The starting design was an antibody Fv directed at translation initiation factor IF-1 from the Patescibacteria group.

Target sequence: MSDQKQKEDGTIIDALPDTKFKVKLNDGREILAYLAGKMRINYIKVMIGDKVTLELSPDGTKGRIIFRK

Starting design: VH: QVQLQQSGPGLVKPSQTLSLTCGISGDSITSLDSEWNWLRQSPSRGLEWLGRTRYSYKWRNDYAVSMKSRITINPDTSRNQFSLQLNSVTPEDTAVYYCARLYLLDEEHLVFAFDVWGRGTLVTVSS VL: QSVLTQPPSASGTPGQRVTISCSGSSSNSNIRYVNWYQQVPGKPPKLLIYYNSKRPSGVSDRFSGSKSGTSASLAISGLQSEDEADYYCEAYDGSLRALVFGGGTKLTVL

Computed backbone of the complex, before any changes:
Amino acid sequence: MSDQKQKEDGTIIDALPDTKFKVKLNDGREILAYLAGKMRINYIKVMIGDKVTLELSPDGTKGRIIFRK
Amino acid sequence: QVQLQQSGPGLVKPSQTLSLTCGISGDSITSLDSEWNWLRQSPSRGLEWLGRTRYSYKWRNDYAVSMKSRITINPDTSRNQFSLQLNSVTPEDTAVYYCARLYLLDEEHLVFAFDVWGRGTLVTVSS
Amino acid sequence: QSVLTQPPSASGTPGQRVTISCSGSSSNSNIRYVNWYQQVPGKPPKLLIYYNSKRPSGVSDRFSGSKSGTSASLAISGLQSEDEADYYCEAYDGSLRALVFGGGTKLTVL
């Protein structure tokens, strides 16, 4: 079945406290993002400059980083 | 425990500016998990979201389209409070006004909900 | 007219199960989740259900919620007189770029 959550690609442009990040989406939006628990469990780290895929909140102002490219 | 304390006048004349303030205790206005909202409620329109201010490495505002020509929401970090200004009011703006926190309740699914509300302020717009 | 449609009223007798529906229009096809609020007369709304079906701490397990597509439902089992209140659903509407509430349902306990 298709994923109902909106996915977007972006680039990490800043690291914030509590494993939060500022991400610039490919459409130019800058949003607050959280590292998904699955990535933390699998020892996947992200840093400034990394290309990532995010699932967005309904209003598109927040993201959950689910994949590092 | 987070609490919201509303203040402001309950009577405003038509064409003037409605002005309310919401104080925050138990949370920081700059919390990344919290967004600071104004809503109102009247018998004719029910419960309406008016707008919010939120801190995300800088202050950002979102306003309901119907309101955005008249509304301003301002944070005040030094007093840990936020305000509502609604210009050019008419009797149709008579309502109970609420401040409320929209809070991240589920990080895994990015779920936000209004988990803390002020007690409400009846504002009557009348000559 | 509200973007989220609720019946204006519902009723039941003590001990019964009552459901309250919340339906989005076709313009709300991207509603991801619904929250529910209870409002006792004279008081502000109180969060009752979030993310379709989750209960915050302190909310009785007599309250349950579900969502299928653009439709959501709040169920109240073991109805009690203190359940008499107004109930609102809430969601983000992407076409309006706004948080929206249903018109509310007044629950009467007979």
């Amino acid at each position: 079945m298709s994923d109902q959550k909106q996915k977007e690609d972006g680039t990490i442009i800043d690291a914030l406290p509590d494993t939060k990040f500022k991400v610039k989406l490919n459409d130019g939006r800058e949003i607050l993002a959280y590292l998904a628990g699955k990535m933390r469990i699998n020892y996947i780290k992200v840093m400034i400059g990394d290309k990532v895929t995010l699932e967005l909140s309904p209003d598109g102002t927040k993201g959950r980083i689910i994949f590092r490219k | 425990q987070v609490q919201l304390q509303q203040s402001g006048p309950g009577l405003v004349k038509p064409s003037q500016t409605l002005s309310l303030t919401c104080g925050i205790s138990g949370d920081s206005i700059t919390s990344l998990d919290s967004e600071w909202n104004w809503l109102r409620q009247s018998p004719s329109r029910g419960l309406e979201w008016l707008g919010r201010t939120r801190y995300s490495y800088k202050w950002r505002n979102d306003y309901a389209v119907s309101m955005k020509s008249r509304i301003t929401i301002n944070p005040d970090t030094s007093r840990n409070q936020f305000s509502l200004q609604l210009n050019s009011v008419t009797p149709e703006d008579t309502a109970v006004y609420y401040c409320a926190r929209l809070y991240l309740l589920d990080e895994e699914h990015l779920v936000f909900a209004f988990d803390v509300w002020g007690r409400g302020t009846l504002v009557t717009v009348s000559s | 007219q509200s973007v989220l449609t609720q019946p204006p009223s519902a009723s039941g007798t003590p001990g019964q199960r009552v459901t309250i529906s919340c339906s989005g229009s076709s313009s709300n096809s991207n509603i991801r989740y619904v929250n529910w609020y209870q409002q006792v007369p004279g008081k502000p709304p109180k969060l009752l259900i979030y993310y379709n079906s989750k209960r915050p701490s302190g909310v009785s397990d007599r309250f349950s919620g579900s969502k299928s597509g653009t439709s959501a439902s709040l169920a109240i089992s073991g109805l009690q007189s203190e359940d008499e209140a107004d109930y609102y659903c809430e969601a983000y509407d992407g076409s309006l770029r706004a948080l929206v509430f249903g018109g509310g349902t007044k629950l009467t306990v007979l």

All structures and outcomes described here came from model predictions, and none was measured experimentally. Antibody residues carry the prefix H: (heavy chain) or L: (light chain) and are numbered sequentially along each chain; residues without a prefix belong to the target.

CDR-H3 lay across the target's strands, with H:L110 against Y34, L56, S57, G63 and R64. Salt bridges joined H:D33 to K20, H:E35 to K62 and H:R52 to D59, while H:Y57 touched K22 and E30. The light chain gathered L:R32, L:Y33 and L:Y92 around P58 in a target loop. Each mutant was compared with the parent sequence, meaning the best design up to that point.

## Mutant 1: H:L110M/L:Y33F

The first mutant changed H:L110, the CDR-H3 leucine on the target's strands, and L:Y33, which rested on P58 from CDR-L1. Predicted binding was weaker, and both edits were dropped. Methionine kept the leucine's contacts and reached E55, while phenylalanine still met P58. The contacts did not explain the loss, and neither edit could be blamed individually.

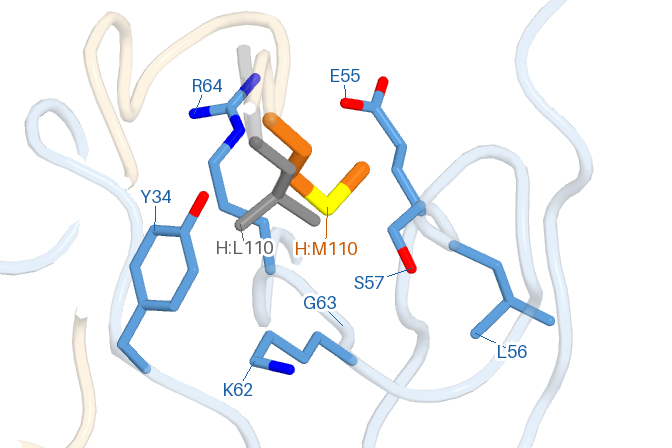
H:L110M near target Y34, L56, S57 and R64, with the old side chain gray, the new one orange and target residues blue. In every panel, a dashed line is a polar contact in that particular model; the text goes by what most predictions agree on, which may be fewer bonds.

## Mutant 2: H:R54Y

In CDR-H2, H:R54 leaned on T61 and placed its positive charge near that of K62. Its replacement by tyrosine was strongly disfavored by the calculation. No reliable binding mode emerged, so removing a possible charge repulsion was evidently not enough in this sequence.

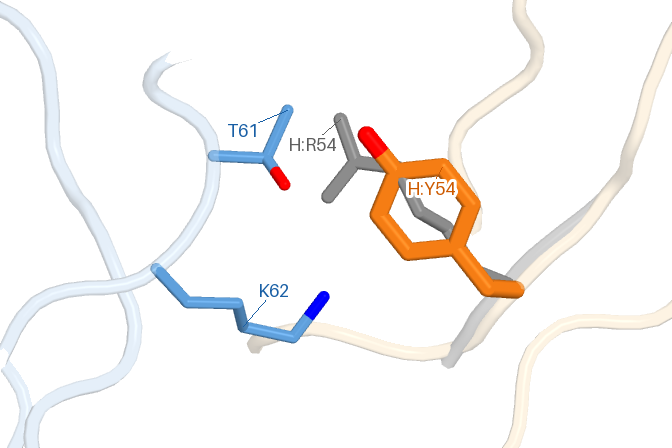
H:R54Y with target T61 and K62.

## Mutant 3: H:R54N/L:R32K

Here the same arginine became asparagine, and lysine replaced L:R32, a CDR-L1 residue that touched K5 and P58 and hydrogen-bonded to the L56 backbone. The pair was predicted to bind much more weakly. The complex could not be modelled with confidence, leaving the effects of the two edits unresolved.

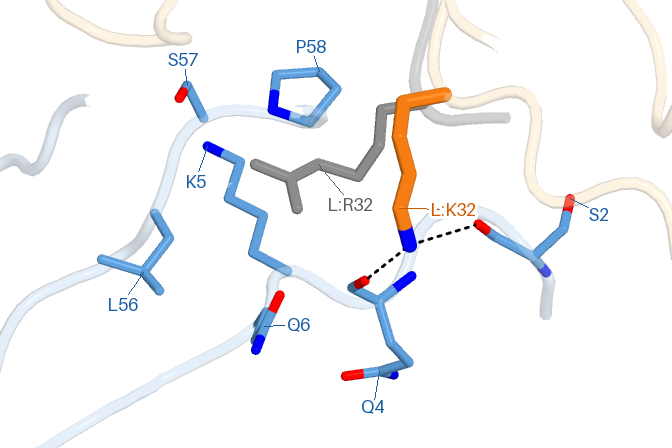
L:R32K with target K5, L56, S57 and P58.

## Mutant 4: L:Y92L

The ring of L:Y92 in CDR-L3 lay against P58 and D59. Leucine here was predicted to be highly deleterious, and the antibody had no dependable placement. Aromatic rings stack well on proline, which a branched aliphatic side chain may have been unable to imitate.

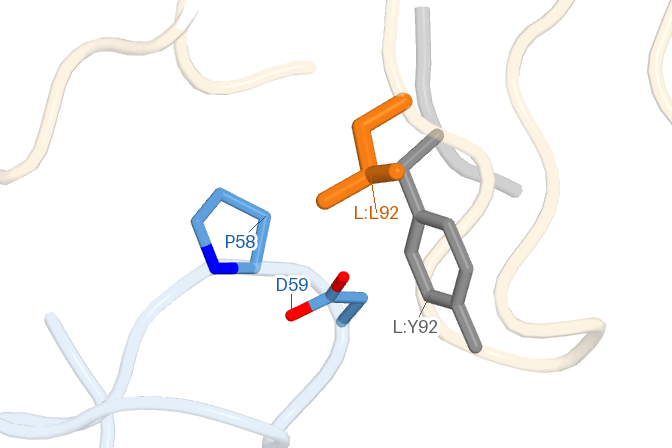
L:Y92L with target P58 and D59.

## Mutant 5: H:R52L

This edit put leucine in place of the CDR-H2 arginine that paired with D59. The mutant was expected to be a far weaker binder, and its orientation was uncertain. Leucine cannot form a salt bridge, so D59 probably lost a needed partner, particularly with the acidic H:E35 nearby.

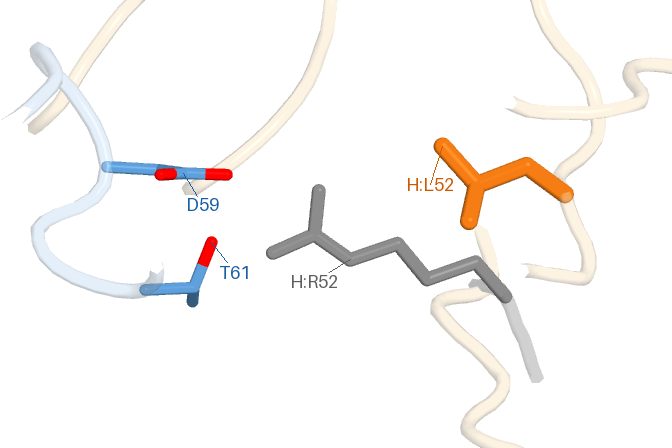
H:R52L with target D59 and T61.

## Mutant 6: L:Y92D

Aspartate was next tried in place of the tyrosine covering P58 and D59. Predicted binding fell sharply, with no convincing complex, and the starting design remained the parent sequence. As with leucine, the missing ring was a likely cause; a negative charge beside D59 may have added to the cost.

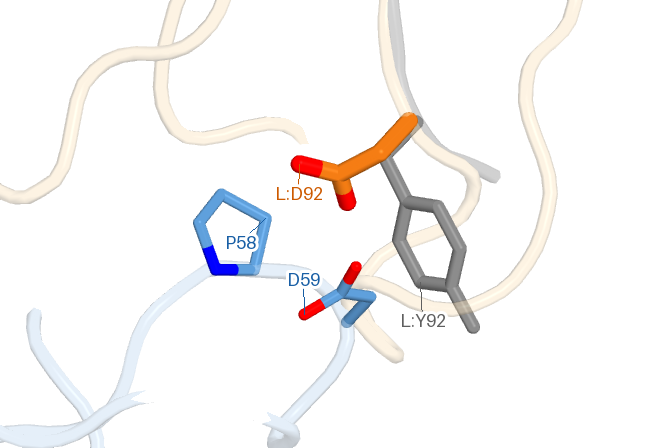
L:Y92D with target P58 and D59.

## Mutant 7: H:R60Y

H:R60 in CDR-H2 only grazed E30. The change to tyrosine was predicted to be beneficial and entered the parent sequence. The new ring made no consistent target contact, but H:Y57 lost its hydrogen bond to E30 and settled against L16, while L:Y51 met D3. The benefit therefore seemed indirect, perhaps arising from a shift in how the antibody sat.

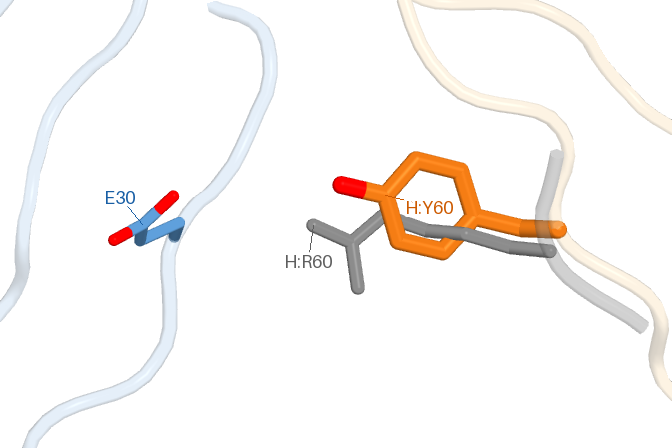
H:R60Y with target E30.

## Mutant 8: H:L104M

In CDR-H3, H:L104 rested against Y34. Methionine was predicted to be neutral and was not kept. It also lay on Y34, suggesting that either hydrophobic side chain could cover this ring.

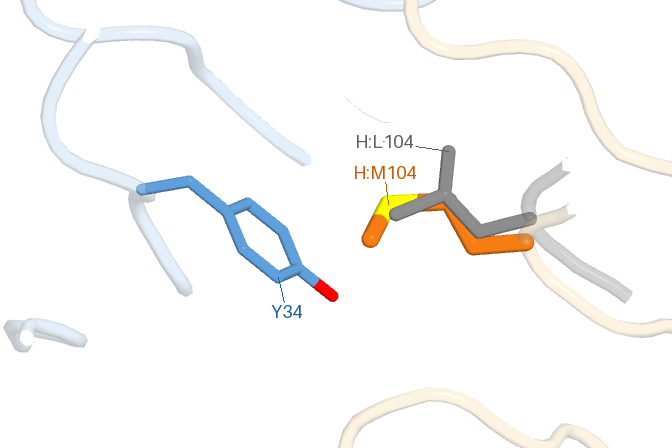
H:L104M with target Y34.

## Mutant 9: H:F112Q

Further along CDR-H3, H:F112 pressed on K62. With glutamine in its place, the antibody was predicted to bind more tightly, and this edit joined H:R60Y in the parent sequence. Glutamine only brushed D59 and K62, but H:E108 gained a salt bridge to R64 and H:L110 reached K62. Hydrogen bonds from H:L32 to Y34 and from L:Y51 to D3 were lost. A smaller, polar residue may have suited these charged surroundings and let the loop seat better.

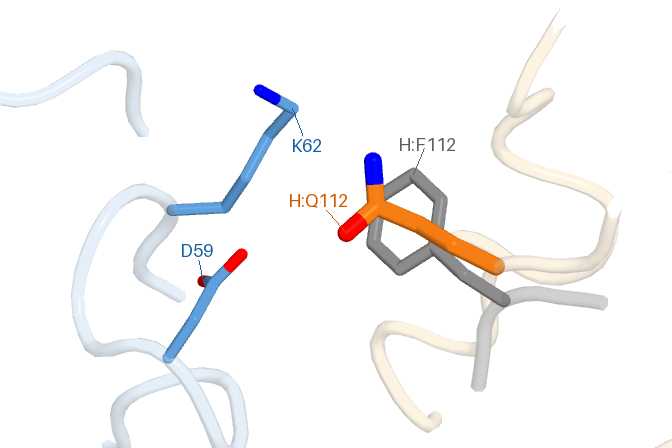
H:F112Q with target D59 and K62.

## Mutant 10: L:S29M/L:Y33G

Both edits fell in CDR-L1, where L:S29 had no regular target contact and L:Y33 touched P58. The calculation heavily disfavored the pair and gave no trustworthy arrangement. Stripping a ring from P58 and introducing a flexible glycine was a plausible cause, although neither edit was tested alone.

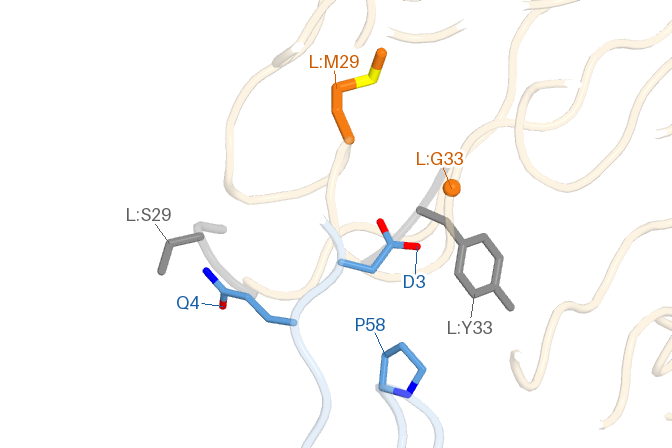
L:S29M/L:Y33G with target D3, Q4 and P58.

## Mutant 11: L:R32V

Valine replaced the arginine that touched K5 and P58 and bonded to the L56 backbone. Predicted binding was essentially unchanged, and the parent sequence stood. Only the P58 contact survived, so the charge and hydrogen bond appeared dispensable. This hinted that H:R54N had been the costlier edit in mutant 3, though the background differed.

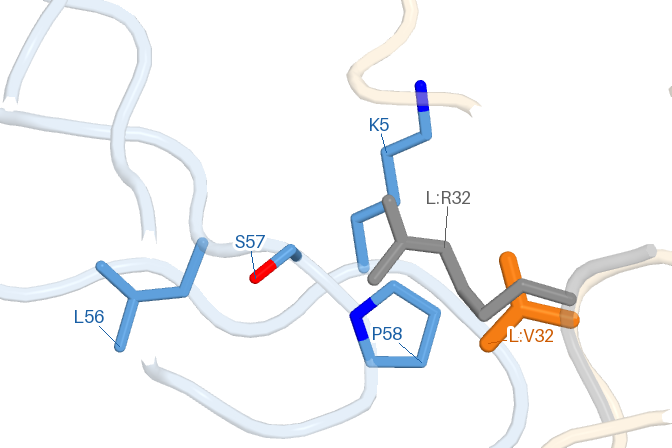
L:R32V with target K5, L56, S57 and P58.

## Mutant 12: H:E107I

H:E107 in CDR-H3 lay against Y34. The calculation neither favored nor disfavored isoleucine, so glutamate stayed. Isoleucine preserved the contact, which apparently did not depend on charge.

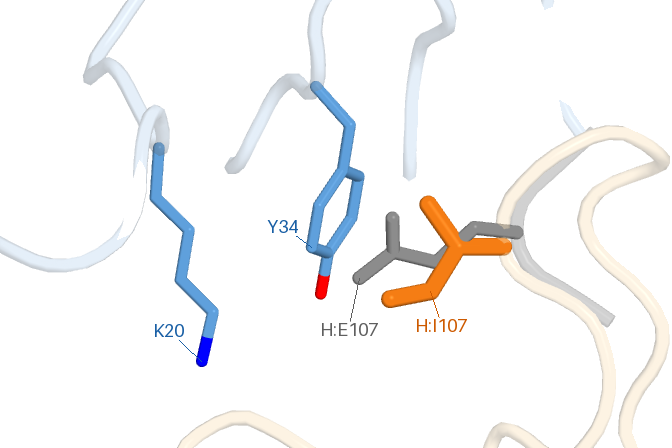
H:E107I with target K20 and Y34.

## Mutant 13: H:Y57W/L:S29L

This mutant enlarged H:Y57, which rested on L16, and changed the noncontacting L:S29. It was expected to bind about as well as the parent sequence and was set aside. Tryptophan spread over L16, K22, E30, I31 and L32, while L:L29 stayed clear of the target. Hydrogen bonds also appeared from H:E35 to T61 and from H:S56 to the E30 backbone. A broader interface thus did not guarantee stronger predicted binding.

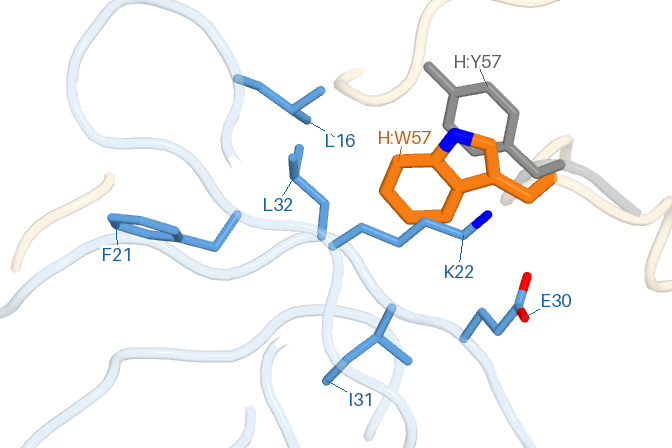
H:Y57W with target L16, K22, E30, I31 and L32.

## Mutant 14: L:S29H/L:Y92N

Histidine at the noncontacting L:S29 was combined with asparagine at L:Y92, beside P58 and D59. Predicted binding was far weaker, and no well-defined complex formed in the model. The edits were not separated, but the result matched both earlier removals of the L:Y92 ring.

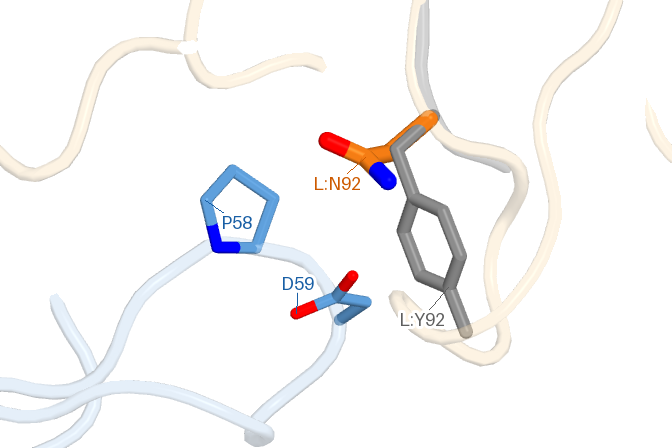
L:Y92N with target P58 and D59.

## Mutant 15: H:R54Y/H:Y57F

Two CDR-H2 residues changed together: H:R54, which touched T61, and H:Y57, which touched L16. This mutant was expected to be a stronger binder and became the parent sequence. H:Y54 kept the T61 contact and hydrogen-bonded to R29, while H:F57 covered L16, K22, E30, I31 and L32. H:E35 also engaged T61, and H:L32 formed a backbone hydrogen bond with K62.

Phenylalanine plausibly suited this partly hydrophobic patch, but neither edit could take sole credit. H:R54Y had been strongly disfavored in mutant 2, so its effect probably depended on H:Y57F, on the previously adopted edits, or on both.

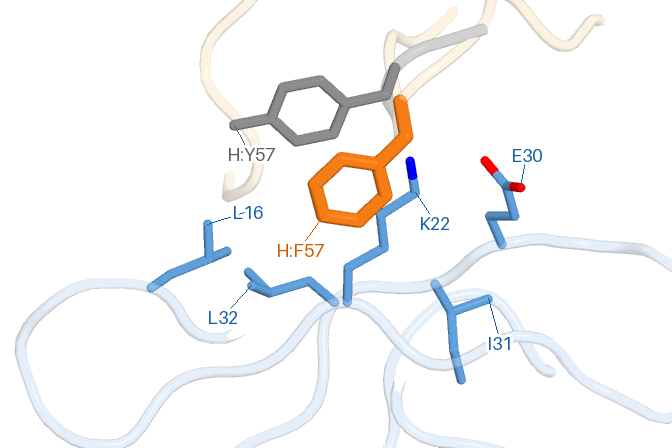
H:Y57F with target L16, K22, E30, I31 and L32.

## Mutant 16: L:N28Q

L:N28 in CDR-L1 had no persistent contact with the target. Lengthening it to glutamine was predicted to be neutral, and the edit was not adopted. Glutamine likewise remained outside the interface.

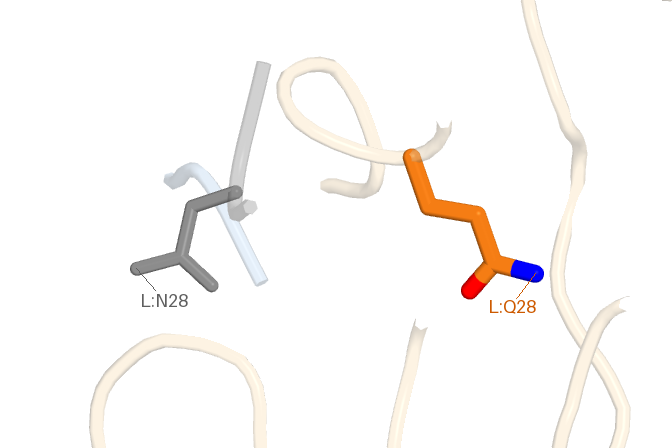
L:N28Q, with no target residue near enough to be drawn.

## The resulting design

The best design was mutant 15, carrying H:R54Y/H:Y57F/H:R60Y/H:F112Q. Its interface was modelled with confidence, and its predicted binding was far stronger than that of the starting design. In this complex H:Y60 also reached the target, lying against R29 and hydrogen-bonding to the E30 backbone.

Final design: VH: QVQLQQSGPGLVKPSQTLSLTCGISGDSITSLDSEWNWLRQSPSRGLEWLGRTYYSFKWYNDYAVSMKSRITINPDTSRNQFSLQLNSVTPEDTAVYYCARLYLLDEEHLVQAFDVWGRGTLVTVSS VL: QSVLTQPPSASGTPGQRVTISCSGSSSNSNIRYVNWYQQVPGKPPKLLIYYNSKRPSGVSDRFSGSKSGTSASLAISGLQSEDEADYYCEAYDGSLRALVFGGGTKLTVL

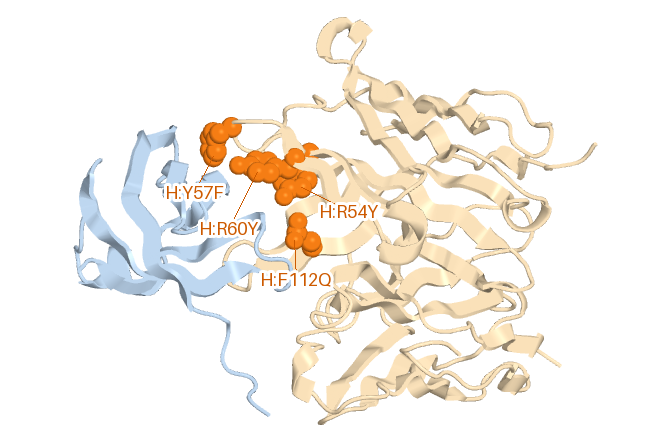
The whole final complex, with the target pale blue, the antibody pale orange and side chains that differ from the start shown as orange spheres.

## What the target wanted from a binder

The predictions favored a firm hold on the target's P58 and D59, with tyrosine at L:92 and arginine at H:52. Tyrosine at L:33 also covered P58, although the evidence for it came only from paired edits. Across the strands, the favored design placed leucine at H:110 and used glutamates at H:35 and H:108 to pair with K62 and R64, with glutamine preferred to phenylalanine at H:112. In CDR-H2, the calculation favored an aromatic combination: phenylalanine at H:57 over the patch around L16 and I31, and tyrosines at H:54 and H:60 near R29.

H:104, H:107, L:28 and L:32 each tolerated a substitution without predicted gain. The predictions argued against removing the L:Y92 ring, breaking the salt bridge to D59, pairing glycine at L:33 with methionine at L:29, or introducing H:R54Y alone into the starting sequence.